# Varying a minibinder against a DUF1330 domain-containing protein

The target was a DUF1330 domain-containing protein: MTSYYSVIEVTPTQEEWIPGYIGPATQLVHKHGGKYLARTATHERVEGDRDNPALRVIIEWPSKQAALDFMNDPDYAPHLKSRSDGSISHHALVEGKDDMA

The starting minibinder was: SQEIQRKIRELDEMIEEPKREIREEKQALKDGGDSEGEAEKRKERIRRLAGKIALRIAFIYELSGDEEKLERDFEEIKELLQ

Predicted starting complex, target first:
Amino acid sequence: MTSYYSVIEVTPTQEEWIPGYIGPATQLVHKHGGKYLARTATHERVEGDRDNPALRVIIEWPSKQAALDFMNDPDYAPHLKSRSDGSISHHALVEGKDDMA
Amino acid sequence: SQEIQRKIRELDEMIEEPKREIREEKQALKDGGDSEGEAEKRKERIRRLAGKIALRIAFIYELSGDEEKLERDFEEIKELLQ
Repeated sequence: MTSYYSVIEVTPTQEEWIPGYIGPATQLVHKHGGKYLARTATHERVEGDRDNPALRVIIEWPSKQAALDFMNDPDYAPHLKSRSDGSISHHALVEGKDDMA
Repeated sequence: SQEIQRKIRELDEMIEEPKREIREEKQALKDGGDSEGEAEKRKERIRRLAGKIALRIAFIYELSGDEEKLERDFEEIKELLQ
């Protein structure tokens, strides 16, 4: 079993959805075995000219399927919609593997 | 608990610098002299700064359950962005 990592960038374009999102989203991440390694607005652009997002999130999953089960959980769907409608977000799911190891 | 209150205080303190930066960017927009591209980058930066503030306000709410503070803080950010 190889861990997988959600690497997420979020920049709100509307703010009102955020307080109602955090609790349910956290519970659903935990339901599917995810662990927040980072969830913070305190992060710096070290190099490059791409705009820095407002928030970075890193979630460790016990498997790829756990991450997908979270994303596809019907209980998450309304919260995913709220975030998608109210933000510019990017989510990459990364295998916890060094291809050169 | 004392740990939760410390985290709330830290989050509150982290809100002040982005507020100052928003005021500076808004003043620069009012002063003029930017190209359209420069002005657009300032507006995008303001959006990012506002997003940071809103996220920290929401984190404080999640830790505290203080609905009155949530309402006050969101009203303050709305006024700042006007």

All structures, and every judgment of whether a change helped, hurt or preserved binding, were computed rather than measured.

## F59W

The first mutant put tryptophan in place of F59, a residue on the binder's second helix that rested against the target's I22 and R39. F59W appeared highly detrimental to predicted binding. The mutant could not be placed reliably on the target, so there were no new contacts to inspect. The larger ring may not have fitted the available space. The starting design remained the template, the best design so far and the base for the next change.

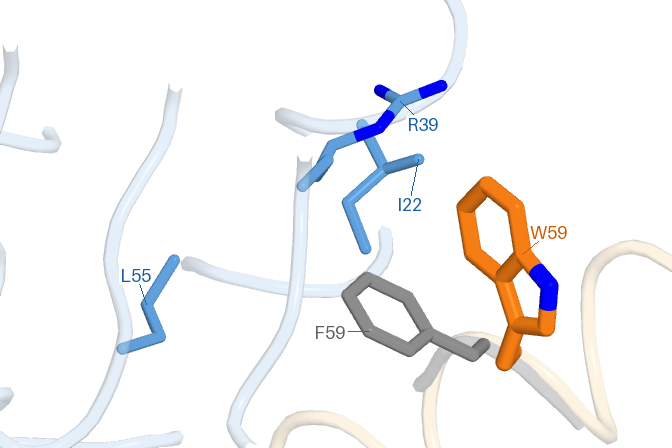
F59W beside target I22, R39 and L55, with the old side chain in gray, the new one in orange and target residues in blue. These views use one predicted model apiece and draw its polar contacts as dashes; only those that persist from model to model count as bonds in the text.

## E62S

One turn along the same helix, the binder's E62 lay against target I22. With serine there, the mutant was predicted to be a far looser binder than the template. Its position on the target was uncertain. Serine may have been too short to reach I22, or the lost negative charge may have mattered. The change was dropped.

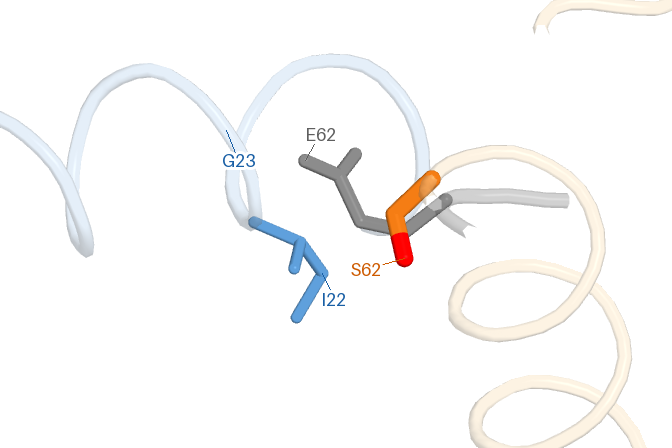
E62S with target residues I22 and G23.

## M14Q

M14, on the binder's first helix, only grazed target T42. With M14Q in place, the target was engaged far better in the prediction than by the template. Glutamine also only brushed T42, but the binder's R56 now settled against target A41. A polar side chain at this edge may have helped indirectly, although so small a shift in contacts hardly explains so large a gain. This mutant became the template.

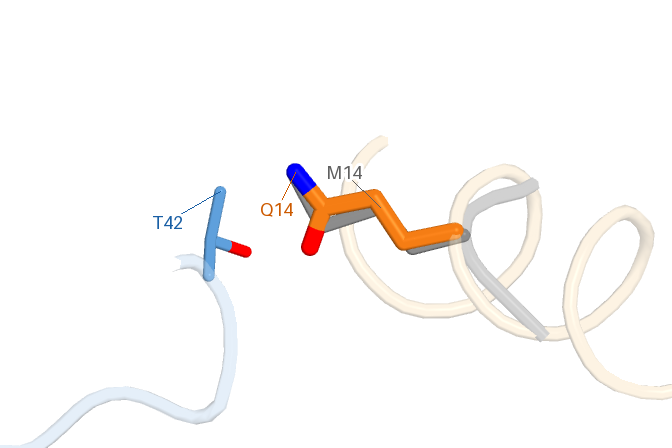
M14Q next to target T42.

## F59P

In the new template, binder F59 touched the target's I22, R39 and L55. When F59P was introduced, predicted binding declined sharply, and no dependable bound arrangement emerged. Proline removes the aromatic ring and also lacks the backbone NH that a helix uses for hydrogen bonding. Together with the tryptophan result, this suggested a site suited to phenylalanine on an intact helix. F59 stayed.

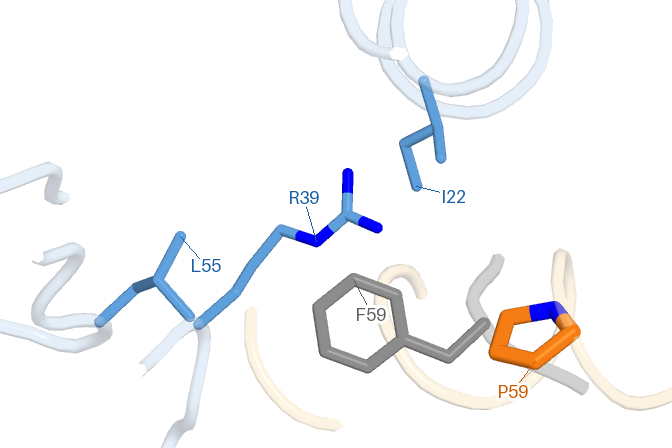
F59P among target I22, R39 and L55.

## L55M

The binder's L55, on the second helix, sat in a hydrophobic patch formed by the target's P12, I18, A54 and its own L55. The computed binding verdict for L55M was steady. Methionine kept target P12, I18 and L55, and reached V10 while letting go of A54. One flexible nonpolar chain probably did about the same job as the branched one it replaced. The template kept leucine.

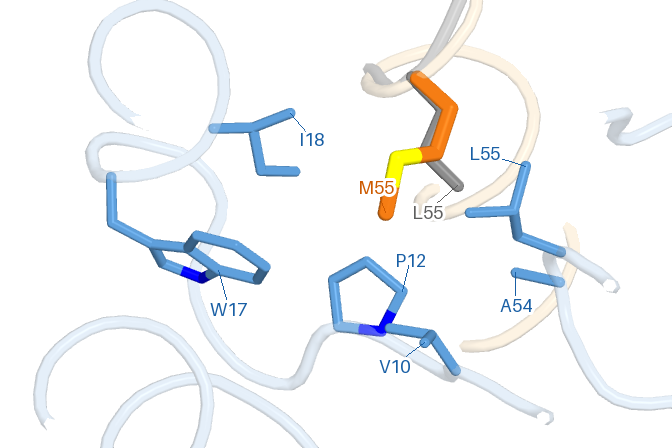
Binder L55M surrounded by target V10, P12, W17, I18, A54 and L55.

## R56P

Next door, binder R56 leaned on target A41 and hydrogen-bonded to both the A41 backbone and T42. R56P appeared severely detrimental to modelled binding. Proline made no lasting contact with the target. Binder K52 also lost its hydrogen bond to the A41 backbone, and binder L55 came away from target P12.

Target E15 gained a salt bridge from binder R47 and a contact from binder F74, but these did not compensate. Such scattered effects suggested that proline had disturbed the helix as well as removing arginine's bonds. The change was discarded.

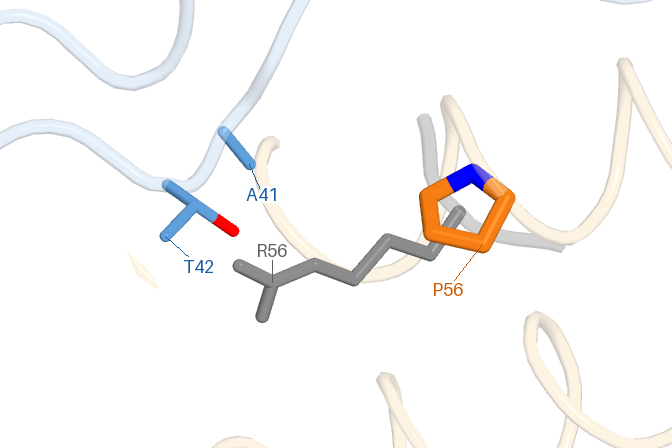
R56P opposite target A41 and T42.

## R48T

Earlier on the second helix, binder R48 lay along target N52 and hydrogen-bonded to its backbone. Changing it to threonine gave a mutant predicted to bind more tightly than the template. T48 rested against target A54 instead. A short side chain has less freedom to lose on binding, and threonine's methyl group may have suited the small nonpolar alanine. R48T joined M14Q in the template.

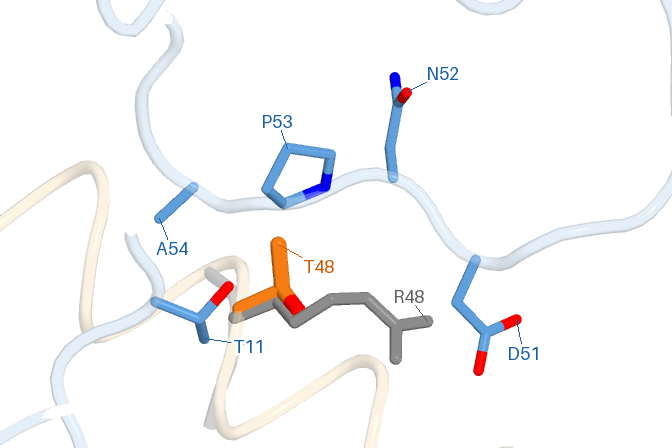
R48T with target T11, D51, N52, P53 and A54.

## A50R

The binder's A50, also on the second helix, scarcely reached target E15. With A50R in place, the target was predicted to be engaged about as well as by the template. Arginine did lie against E15 and form a salt bridge with it. The cost of ordering a long side chain and stripping water from the charges may have cancelled the attraction. Alanine was retained.

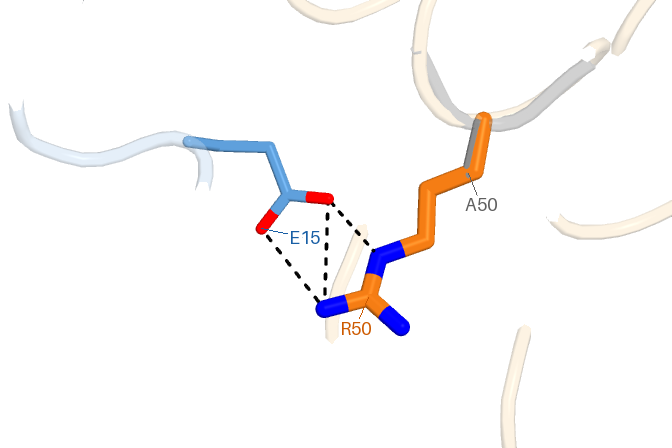
A50R near target E15.

## R56E

This mutant reversed the charge of binder R56, the hydrogen-bond partner of target T42 and the A41 backbone. When R56E was introduced into the template, computed binding declined. Glutamate still touched A41 but made neither hydrogen bond. A likely reason is that its carboxylate cannot donate hydrogen bonds as arginine does. The template was unchanged.

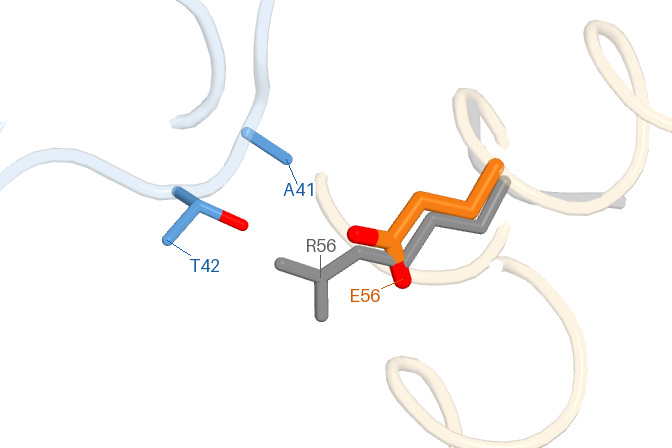
R56E beside target A41 and T42.

## E44R

E44, on the binder's second helix, sat close to the target's D51, which is also acidic. For E44R, the verdict was improved predicted binding. Arginine lay against D51 and formed a salt bridge with it. Unlike A50R, this change replaced a probable repulsion with an attraction, which may be why it paid off. E44R was carried forward.

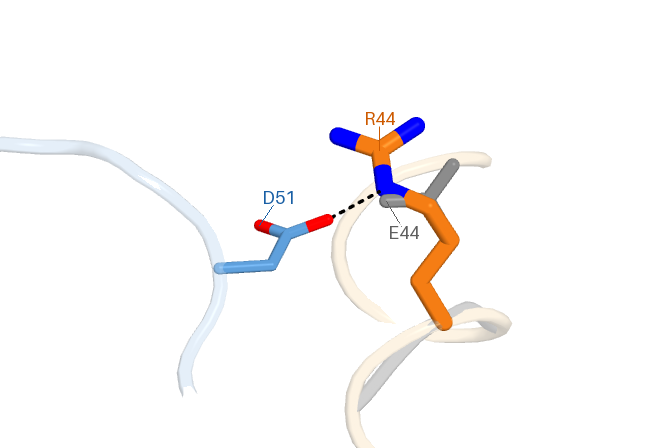
E44R facing target D51.

## R56H

Histidine was tried in place of binder R56, which still hydrogen-bonded to target A41 and T42. R56H appeared detrimental to predicted binding. Histidine only skimmed A41, and binder K52 lost its own hydrogen bond to that residue's backbone. Histidine can donate hydrogen bonds, but it probably lacked the reach to do so here. Arginine stayed.

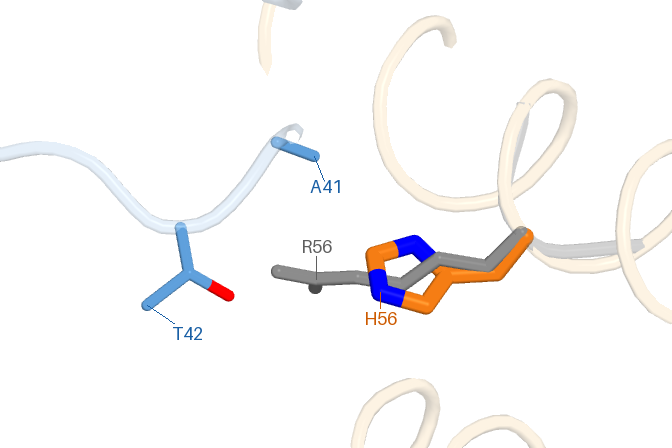
R56H with target A41 and T42.

## F74H

On the binder's third helix, F74 rested on target P19. Its replacement by histidine gave a mutant expected to bind about as tightly as the template. H74 made only glancing contact with target E15 and P19, and binder A54 lost its contact with E15. Close packing at position 74 therefore seemed to contribute little. The change was not kept.

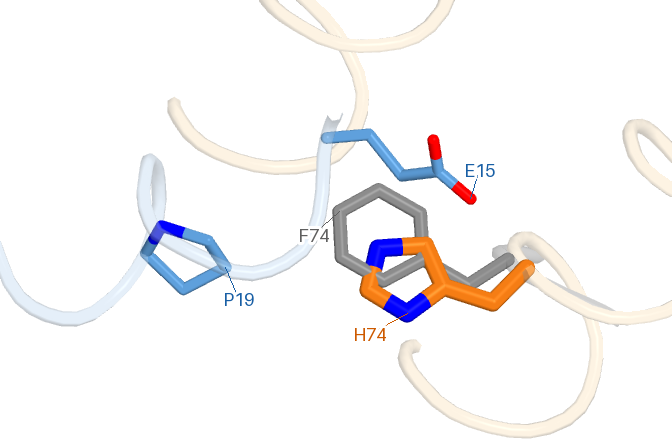
F74H near target E15 and P19.

## E62D

This change shortened binder E62, the neighbor of target I22, while keeping its charge. With E62D in place, modelled engagement of the target matched the template's. Aspartate still touched I22, although binder R44 no longer nestled against target D51. Given the serine result on an earlier template, a carboxylate or enough bulk to reach I22 seemed to matter more than exact length. The template kept glutamate.

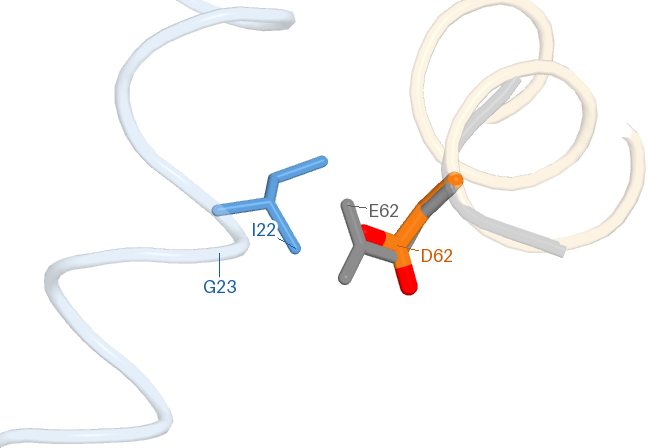
E62D alongside target I22 and G23.

## R56F

Here an aromatic ring replaced binder R56 at its station beside target A41 and T42. When R56F was introduced, predicted binding declined. Phenylalanine lay against A41 without either of arginine's hydrogen bonds, and a new one from binder Q14 to target T42 did not make up the difference. Every replacement at position 56 had lost arginine's bonds and fared worse, which suggested that touching A41 was not enough. R56 was retained.

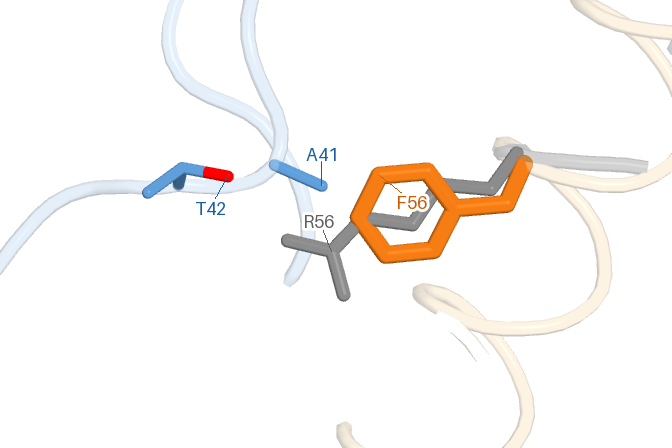
R56F next to target A41 and T42.

## L55F

Binder L55, still seated among target P12, I18, A54 and L55, was changed to phenylalanine. The computed verdict was improved binding. The ring kept all those partners and added target V10 and I22. Elsewhere, binder F59 gained contact with target R39, while binder T48 lost contact with target A54. Methionine had also reached V10 without benefit, so the advantage probably came from a broad, rigid ring filling the patch more fully. L55F entered the template.

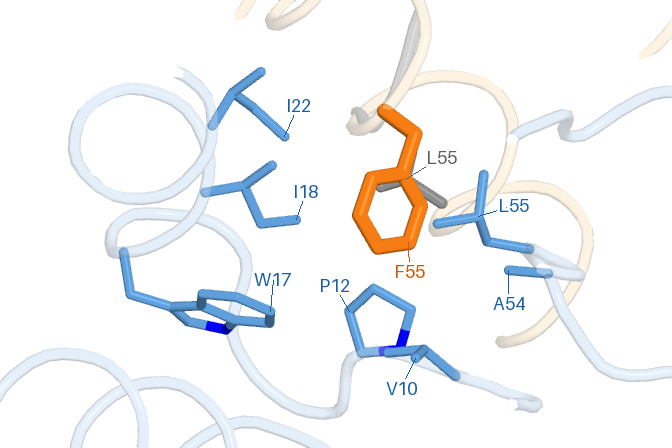
Binder L55F amid target V10, P12, W17, I18, I22, A54 and L55.

## F55Y

Tyrosine added a hydroxyl to binder F55, whose ring touched target V10, P12, I18, I22, A54 and L55. F55Y appeared inconsequential for predicted binding. Tyrosine held on to target V10, P12, I18 and L55 but gave up I22 and A54. This suggested that the aromatic ring mattered more than those particular contacts. Phenylalanine remained in the template.

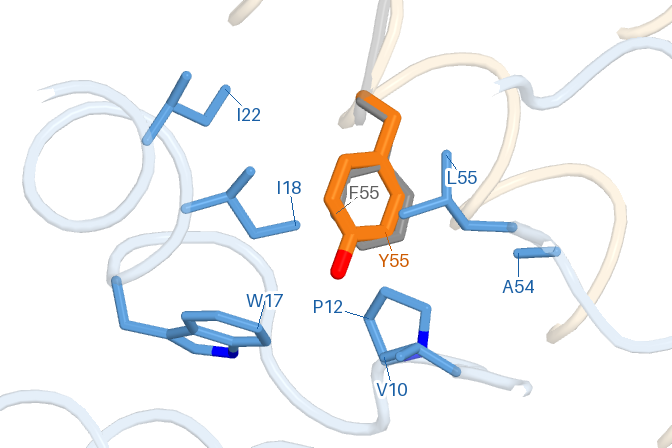
Binder F55Y with target V10, P12, W17, I18, I22, A54 and L55.

## K78Y

K78, on the binder's third helix, made only passing contact with target E16. The K78Y mutant was predicted to be about as tight a binder as the template. Tyrosine merely brushed target E15 and E16, so the position was probably too peripheral for either charge or ring to count. The change was left out.

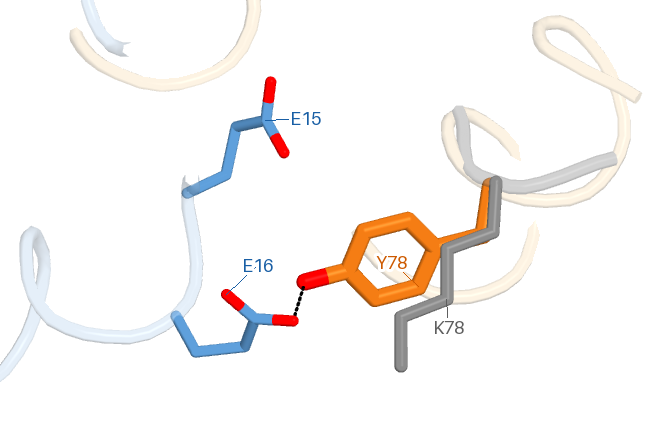
K78Y near target E15 and E16.

## The best design: M14Q/E44R/R48T/L55F

The top-ranked design of the series was: SQEIQRKIRELDEQIEEPKREIREEKQALKDGGDSEGEAEKRKRRIRTLAGKIAFRIAFIYELSGDEEKLERDFEEIKELLQ

It was predicted to bind far better than the starting design, and its interface was modelled with confidence.

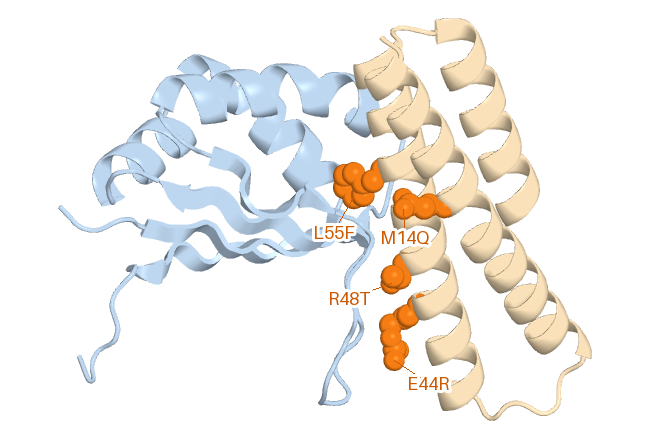
The whole final complex, with the target in pale blue, the binder in pale orange and the side chains that differ from the start as orange spheres.

## What this target wants from a binder

The predictions favored an interface carried by the binder's second helix. At its center, position 55 did best with an aromatic ring, phenylalanine or tyrosine, against target V10, P12, I18 and L55. Position 59 favored phenylalanine against target I22, R39 and L55, and position 62 accepted either acidic residue beside I22. Between them, binder A58 touched target I18 and P19 but was never varied.

Among the polar contacts, the predictions favored arginine at binder position 56, hydrogen-bonded to target T42 and the A41 backbone, which binder K52 also held. They preferred arginine to glutamate at 44, opposite target D51, and threonine to arginine at 48, where it hydrogen-bonded to the target's N52 backbone in the final model. Glutamine at 14 brought a large predicted gain despite hardly touching the target, while the changes tried at 50, 74 and 78 made little difference.

The predictions argued against proline in the middle of the binding helix, tryptophan at 59, serine at 62, a negative charge facing target D51, and replacements at 56 that gave up arginine's hydrogen bonds.